The target was addiction module toxin.

Target sequence: MWTIYEKKSLLKSIRAVPLRIRKEYEIWKRIVELEGIHGLRLIKGYHDEALKGEWKGFRSSRLSLQWRVIYKAEKEQLEVYVIDVNAHKY

Starting minibinder: QISMKKPFRDGSGELLTPADFVEYPKTKLSDDQKRAFAAAFREILASGDPPDELVKRLIEKVGQ

Here is the predicted structure of the unmutated complex.
Amino acid sequence: MWTIYEKKSLLKSIRAVPLRIRKEYEIWKRIVELEGIHGLRLIKGYHDEALKGEWKGFRSSRLSLQWRVIYKAEKEQLEVYVIDVNAHKY
Amino acid sequence: QISMKKPFRDGSGELLTPADFVEYPKTKLSDDQKRAFAAAFREILASGDPPDELVKRLIEKVGQ
Repeated sequence: MWTIYEKKSLLKSIRAVPLRIRKEYEIWKRIVELEGIHGLRLIKGYHDEALKGEWKGFRSSRLSLQWRVIYKAEKEQLEVYVIDVNAHKY
Repeated sequence: QISMKKPFRDGSGELLTPADFVEYPKTKLSDDQKRAFAAAFREILASGDPPDELVKRLIEKVGQ
């Protein structure tokens, strides 16, 4: 099973995230724990992708049209570091 | 204990260290519960449903 670490600031900011999105995020974390990031990539609706530019080395999954999970995977250690859950504009 | 190898910078330029993270508690699952989750995941993937339907069905199954 994979270990999930959450940035402390996310634990505060998640309170402002809509309930429906927080529920989607809990499911996303369950999938990562049990199936890893490989499981995320099999779920096409997540549109899991590598980020570019200043976020190179990080990845994004979509929880909805607007909301994304930003994270870093350490595959060799079976770890995910969740940085943010935020609403992406445009 | 967090096993982070090295501090890293995020895209905002913030240096992140092990002290900046909390481990998400793993849910204790019986062997039966682990099998049920894996079976639900495989069933949804094997169905050939559109990707957005896979996500919806997985959420429904896991949320039980």

All structures and binding changes described here were computed predictions, not experimental observations.

## Candidate 1: positions 2, 12 and 51

With Ile2→Pro, Ser12→Tyr and Pro51→Ser, predicted binding was better than that of the starting design. Ser12 had only grazed the target's Trp55, whereas Tyr12 lay against Trp55 and Asp84 and hydrogen-bonded to Asp84 and Asn86. A ring tipped with a hydroxyl suits such a mixed aromatic and polar patch.

Pro2 kept the contact with target Tyr5 and added Tyr81. Ser51 brushed target Lys44, which gained a salt bridge to the binder's Asp49. No mutation could be credited alone, and all three were carried forward as the working design.

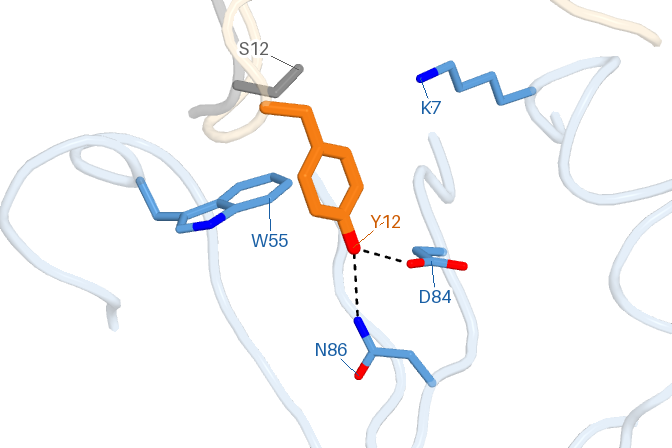
Ser12→Tyr beside target Lys7, Trp55, Asp84 and Asn86, with the old side chain gray, the new one orange and target residues blue. In every panel, a dashed line is a polar contact in that particular model; the description keeps to bonds found in a majority of the models.

## Candidate 2: position 49

For the Asp49→Glu variant, predicted affinity fell relative to the working design. The loop aspartate had formed a salt bridge with target Lys44, but glutamate found no lasting partner, and the binder's Val62 left target Leu34. Since the charge was unchanged, the longer side chain may have fitted this particular loop arrangement less well.

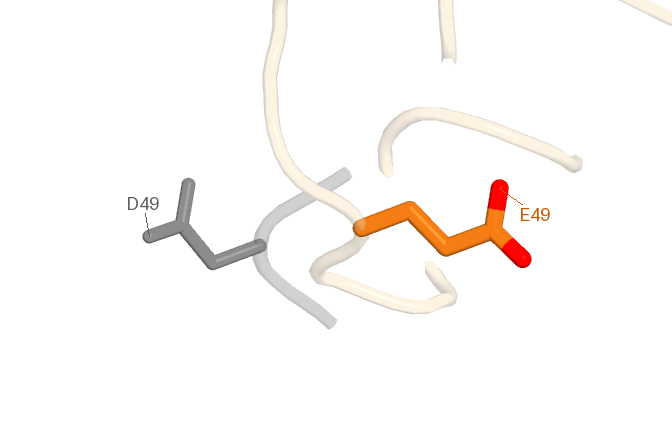
Asp49→Glu, with the old binder overlaid on the new pose and no target residue near enough to draw.

## Candidate 3: positions 1, 2 and 56

With Gln1→Leu, Pro2→Tyr and Lys56→Leu, the modelled interface bound worse. In the second helix, Lys56 had paired with target Glu24 and touched Ile27 and Ile43; the uncharged leucine retained only Ile27. At the binder's N-terminus, Leu1 lost the backbone hydrogen bond to target Tyr5, and Tyr2 made only glancing contacts. Losses in either region could have been responsible.

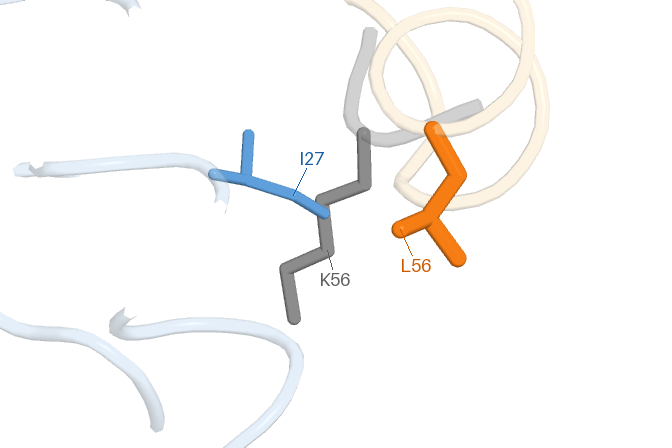
Lys56→Leu near target Ile27, with the old binder overlaid on the new pose.

## Candidate 4: position 23

The Glu23→Asp variant was predicted to lose affinity. Glu23, in the binder's third strand, had rested against target Thr3 and Tyr5, while aspartate reached only Tyr5. Both are acidic, which suggested that side-chain length mattered here.

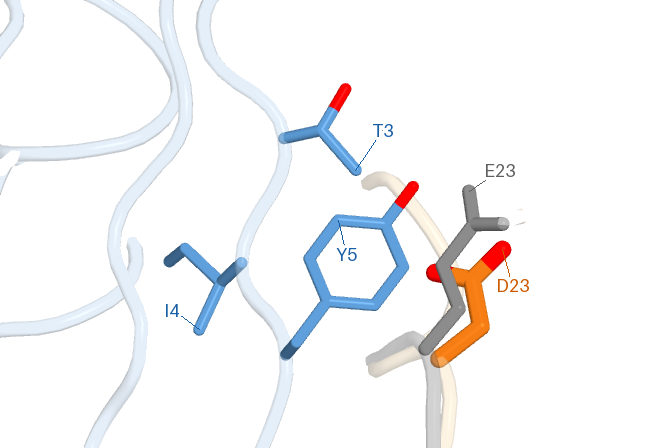
Glu23→Asp beside target Thr3, Ile4 and Tyr5.

## Candidate 5: position 44

Ile44→Leu pushed computed binding upward. Neither residue made steady contact with the target from this first-helix position, so the contacts did not explain the gain. Leucine generally suits helices better than the β-branched isoleucine, which may have helped. The mutation joined the working design.

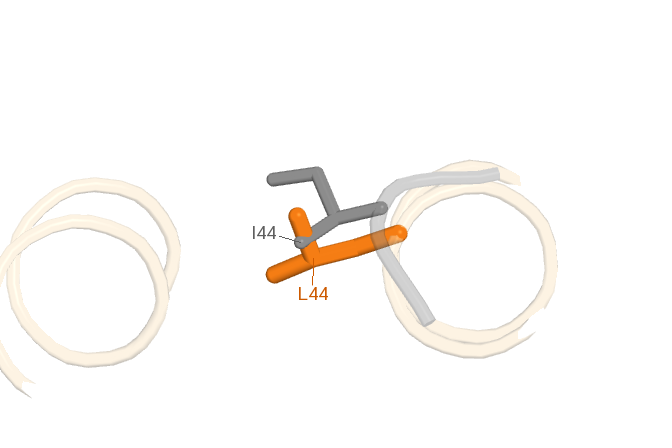
Ile44→Leu, with no target residue near enough to draw.

## Candidate 6: position 59

Relative to the working design, Ile59→Leu made a much poorer predicted binder. From the second helix, Ile59 had nestled against target Arg30 and Ile31, with a backbone hydrogen bond to Arg30. Leucine held none of these contacts. The binder's Lys56 and Glu60 also lost their links to target Tyr46 and Arg30, respectively, so the altered branching may have unseated the helix.

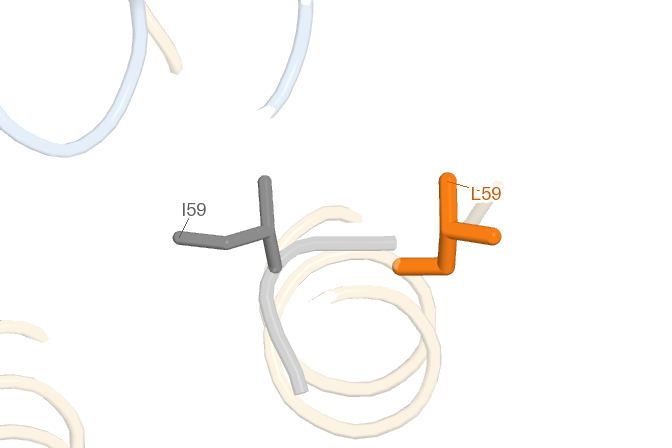
Ile59→Leu, with the old binder overlaid on the new pose and no target residue within drawing range.

## Candidate 7: position 51

After Ser51→Ala, predicted binding was far worse than that of the working design. This loop residue merely skimmed the target in both forms, at Lys44 before and at Ile43 and Tyr46 after. However, its neighbours Asp49 and Pro50 lost their salt bridge and backbone hydrogen bond to target Lys44, and the binder's Phe41 shifted from target Leu42 to Gly39 and Ile43. The serine hydroxyl may have helped shape the loop.

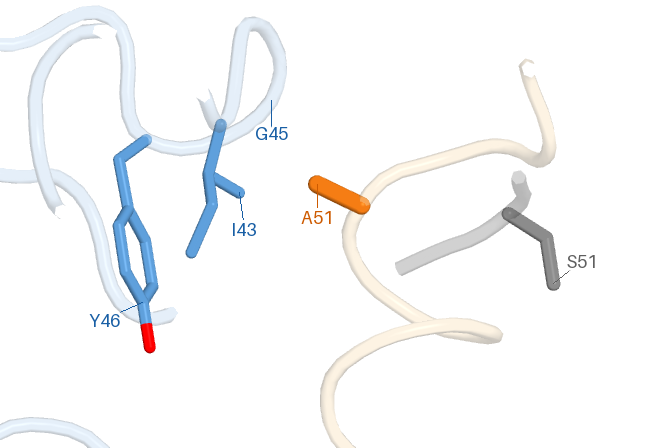
Ser51→Ala near target Ile43, Gly45 and Tyr46, with the old binder overlaid on the new pose.

## Candidate 8: positions 21, 23 and 37

For the variant carrying Phe21→Arg, Glu23→Ile and Phe37→Asn, computed affinity fell sharply. Phe21, in the third strand, had spanned target Tyr5, Glu6, Lys7, Tyr81 and Ile83. Arginine kept only the tyrosines, and its charge was probably ill suited to a largely hydrophobic patch beside a lysine. Ile23 lost target Thr3, and Asn37 gave up first-helix contacts with target Leu34 and Glu35. The three effects could not be separated.

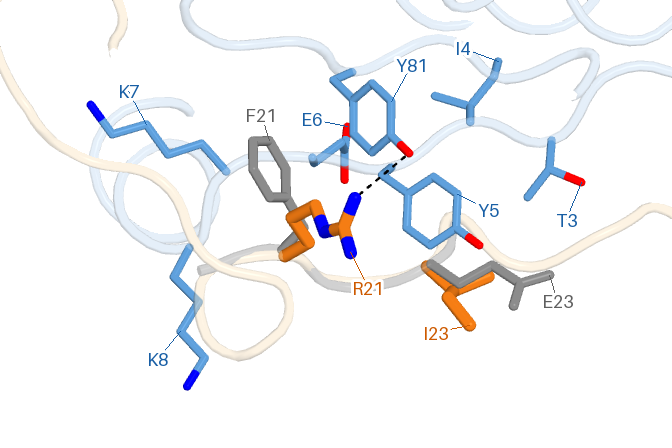
Phe21→Arg and Glu23→Ile beside target Thr3 through Lys8 and Tyr81.

## Candidate 9: position 27

For the Thr27→Asn variant, the modelled interface bound far worse. The loop threonine had held target Glu33 through both a side-chain and a backbone hydrogen bond, and asparagine kept only the former. The binder's Lys26 also left Glu33, while its Lys56 and Glu60 lost links to target Tyr46 and Arg30. The penalty may have reflected this wider shift more than any single bond.

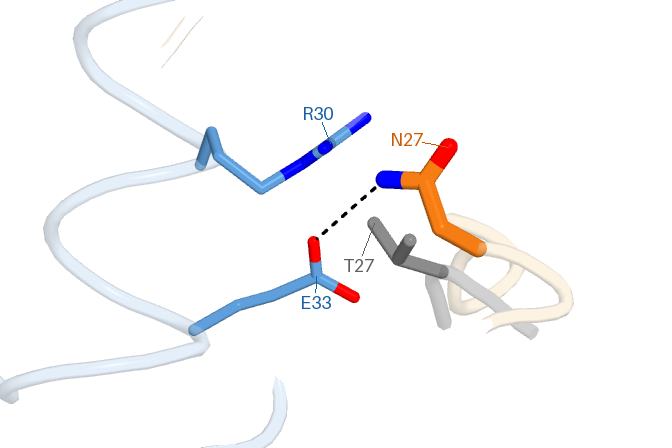
Thr27→Asn beside target Arg30 and Glu33.

## Candidate 10: positions 10, 24 and 27

The variant combining Asp10→Tyr, Tyr24→Ile and Thr27→His lost predicted affinity. In the first strand, Tyr10 reached target Ile70 but gave up the salt bridge to Lys7. Ile24 preserved backbone pairing with target Ile4, yet lacked the tyrosine's hydrogen bond to Glu26 and contact with Lys29. His27 added interactions with target Arg30, while the binder's Tyr12 let go of target Asp84. The new contacts apparently did not offset the losses.

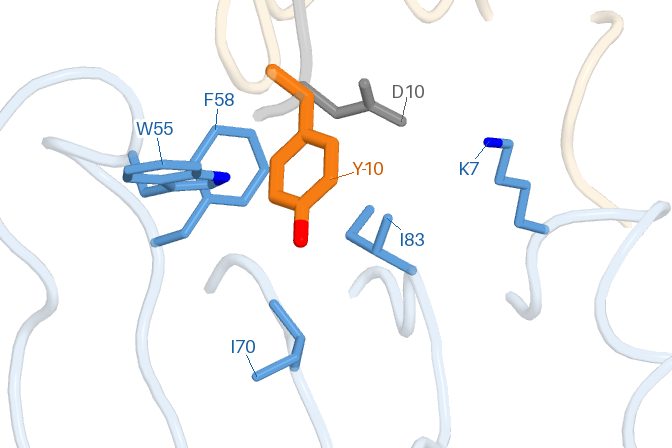
Asp10→Tyr among target Lys7, Trp55, Phe58, Ile70 and Ile83.

## Candidate 11: position 50

Pro50→Ala moved predicted binding upward. Proline's backbone hydrogen bond to target Lys44 gave way to light contact with Leu42 and Ile43. Elsewhere, the binder's Leu29 and Phe37 settled against target Arg30, and its Tyr24 met target Glu33 as its Lys26 and Thr27 released that residue. Removing the rigid proline may have let the loop and helices reseat more favorably. The working design took on this mutation.

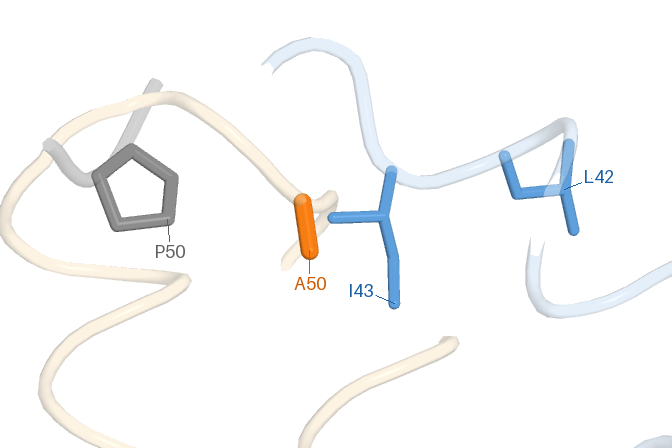
Pro50→Ala near target Leu42 and Ile43, with the old binder overlaid on the new pose.

## Candidate 12: positions 2, 21 and 26

Together, Pro2→Phe, Phe21→Leu and Lys26→Leu made a poorer predicted binder than the working design. Leu21 retained only target Tyr81, suggesting that hydrophobicity could not replace the ring's breadth. Phe2 kept target Tyr5 but lost Tyr81, and Leu26 lost the lysine's contacts with target Met1 and Thr3. Backbone hydrogen bonds from the binder's N-terminus also disappeared, leaving several possible causes.

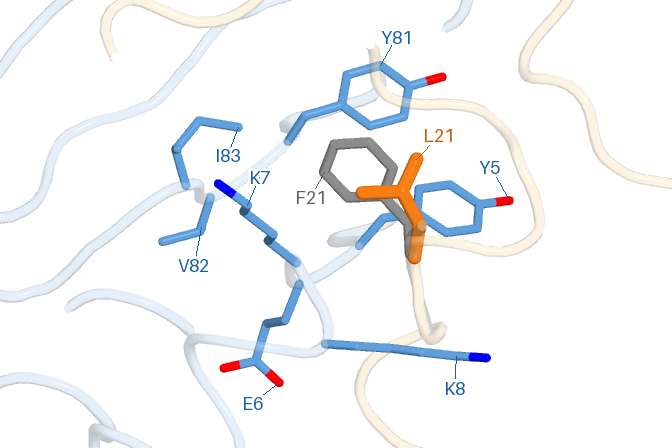
Phe21→Leu beside target Tyr5 through Lys8 and Tyr81 through Ile83.

## Candidate 13: positions 12, 14 and 23

After Tyr12→Asn, Glu14→Arg and Glu23→Pro, computed binding was far worse than that of the working design. Asn12 scarcely reached target Trp55 and lost the hydrogen bonds to Asp84 and Asn86. In the second strand, Arg14 replaced a salt bridge to target Lys7 with a nearby like charge. Pro23 lost target Thr3 and, lacking an amide hydrogen, may have disturbed its own strand. Each plausibly contributed.

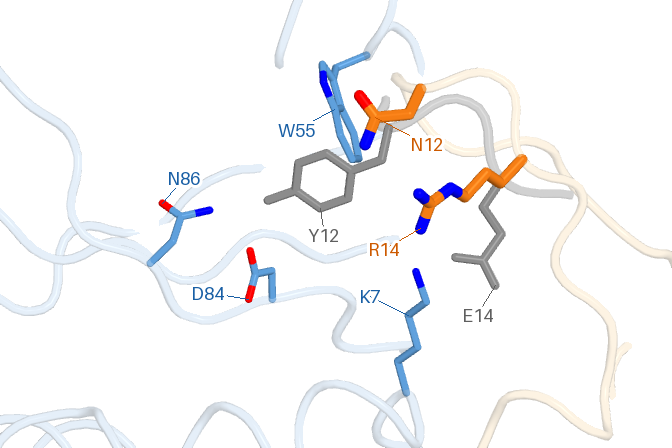
Tyr12→Asn and Glu14→Arg beside target Lys7, Trp55, Asp84 and Asn86.

## Candidate 14: positions 2, 11 and 21

With Pro2→Val, Gly11→Lys and Phe21→Gln, predicted affinity dropped steeply. Lys11 made firmer contact with target Glu54 and Trp55 than the loop glycine had. However, Val2 came away from the target, the binder's Gln1 and Ser3 lost hydrogen bonds, and Gln21 kept only target Tyr5 and Tyr81. This again fitted a preference for phenylalanine at position 21, though that position was never changed alone.

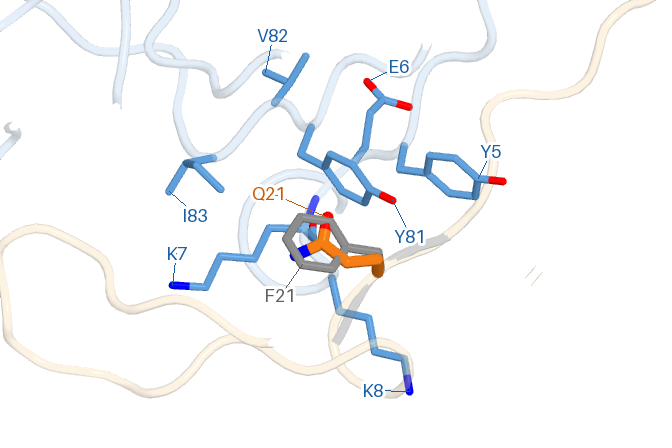
Phe21→Gln beside target Tyr5 through Lys8 and Tyr81 through Ile83.

## Candidate 15: positions 4, 10 and 19

For the Met4→Tyr, Asp10→Met and Ala19→Glu variant, the modelled interface bound worse. Tyr4 lost both the packing and the backbone hydrogen bond to target Tyr81. Met10 stayed against target Trp55 and Ile83 but lost Phe58 and the Lys7 salt bridge, while Glu19 kept the backbone bond to target Lys8. As in candidate 10, the binder's Tyr12 left target Asp84, hinting that Asp10 helped position it.

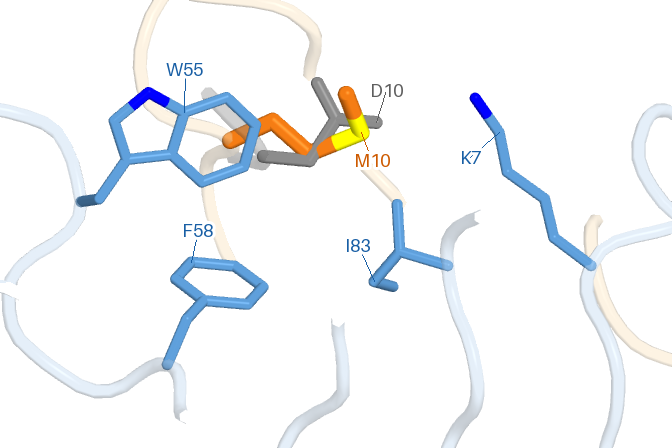
Asp10→Met among target Lys7, Trp55, Phe58 and Ile83.

## Candidate 16: position 49

The Asp49→Glu variant, now built on a design containing Leu44 and Ala50, roughly kept its predicted affinity. Both residues paired backbone to backbone with target Lys44 and hydrogen-bonded to the backbone of Gly45. Unlike in candidate 2, there was no salt bridge to lose, which may explain the tolerance. The working design retained Asp49.

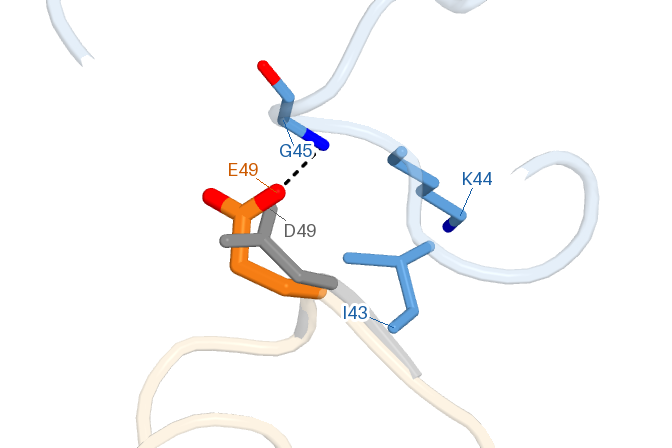
Asp49→Glu beside target Ile43, Lys44 and Gly45.

## Candidate 17: position 19

Ala19→Tyr left computed binding essentially where it was. Both residues made a backbone hydrogen bond to target Lys8, and the ring added no contact, so the side chain seemed to matter little at this loop position. The mutation was not kept.

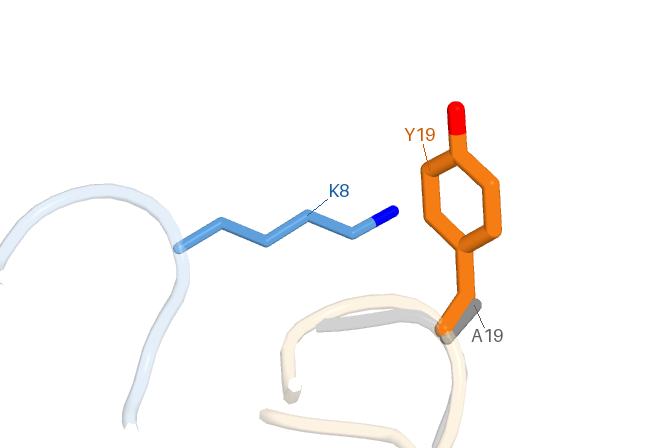
Ala19→Tyr beside target Lys8.

## The resulting design

The best design overall was candidate 11, carrying Ile2→Pro, Ser12→Tyr, Ile44→Leu, Pro50→Ala and Pro51→Ser. It was predicted to bind far better than the starting design, and its interface was modelled with confidence.

Final sequence: QPSMKKPFRDGYGELLTPADFVEYPKTKLSDDQKRAFAAAFRELLASGDASDELVKRLIEKVGQ

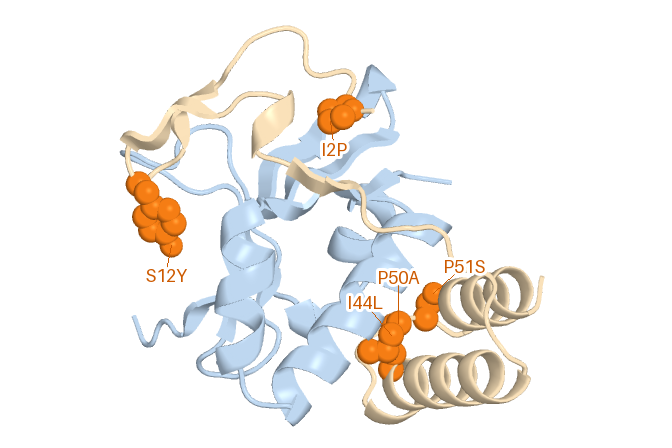
The whole final complex, with the target pale blue, the binder pale orange and side chains that differ from the start as orange spheres.

## What the target wanted from a binder

The predictions favored backbone pairing of binder residues 20, 22 and 24 with target Lys8, Glu6 and Ile4. Alongside it, the preferred designs had a broad aromatic ring at 21, glutamate's reach at 23 and a tyrosine at 24 bonding to target Glu26. Acidic residues at 10 and 14 met target Lys7, a tyrosine at 12 linked target Trp55, Asp84 and Asn86, and Pro2 and Met4 lay against target Tyr81. Except at position 23, these side-chain preferences rested on combined mutations.

On the target's helical face, the favored pose placed the binder's hydrophobic Phe37, Phe41, Leu44, Leu54, Leu58 and Val62 over target Ile27, Ile31, Leu34, Leu42 and Ile43. The binder's Arg57 and Lys61 formed salt bridges with target Glu35. Single mutations supported Thr27, Leu44, Ala50, Ser51 and Ile59 in the binder, each in the design where it was tested.

The predictions disfavored designs that replaced Phe21, removed the acids facing target Lys7, put positive charge near it or loosened the binder's N-terminus. Conservative swaps also needed care, since those at binder positions 27, 51 and 59 each brought a large loss of predicted binding.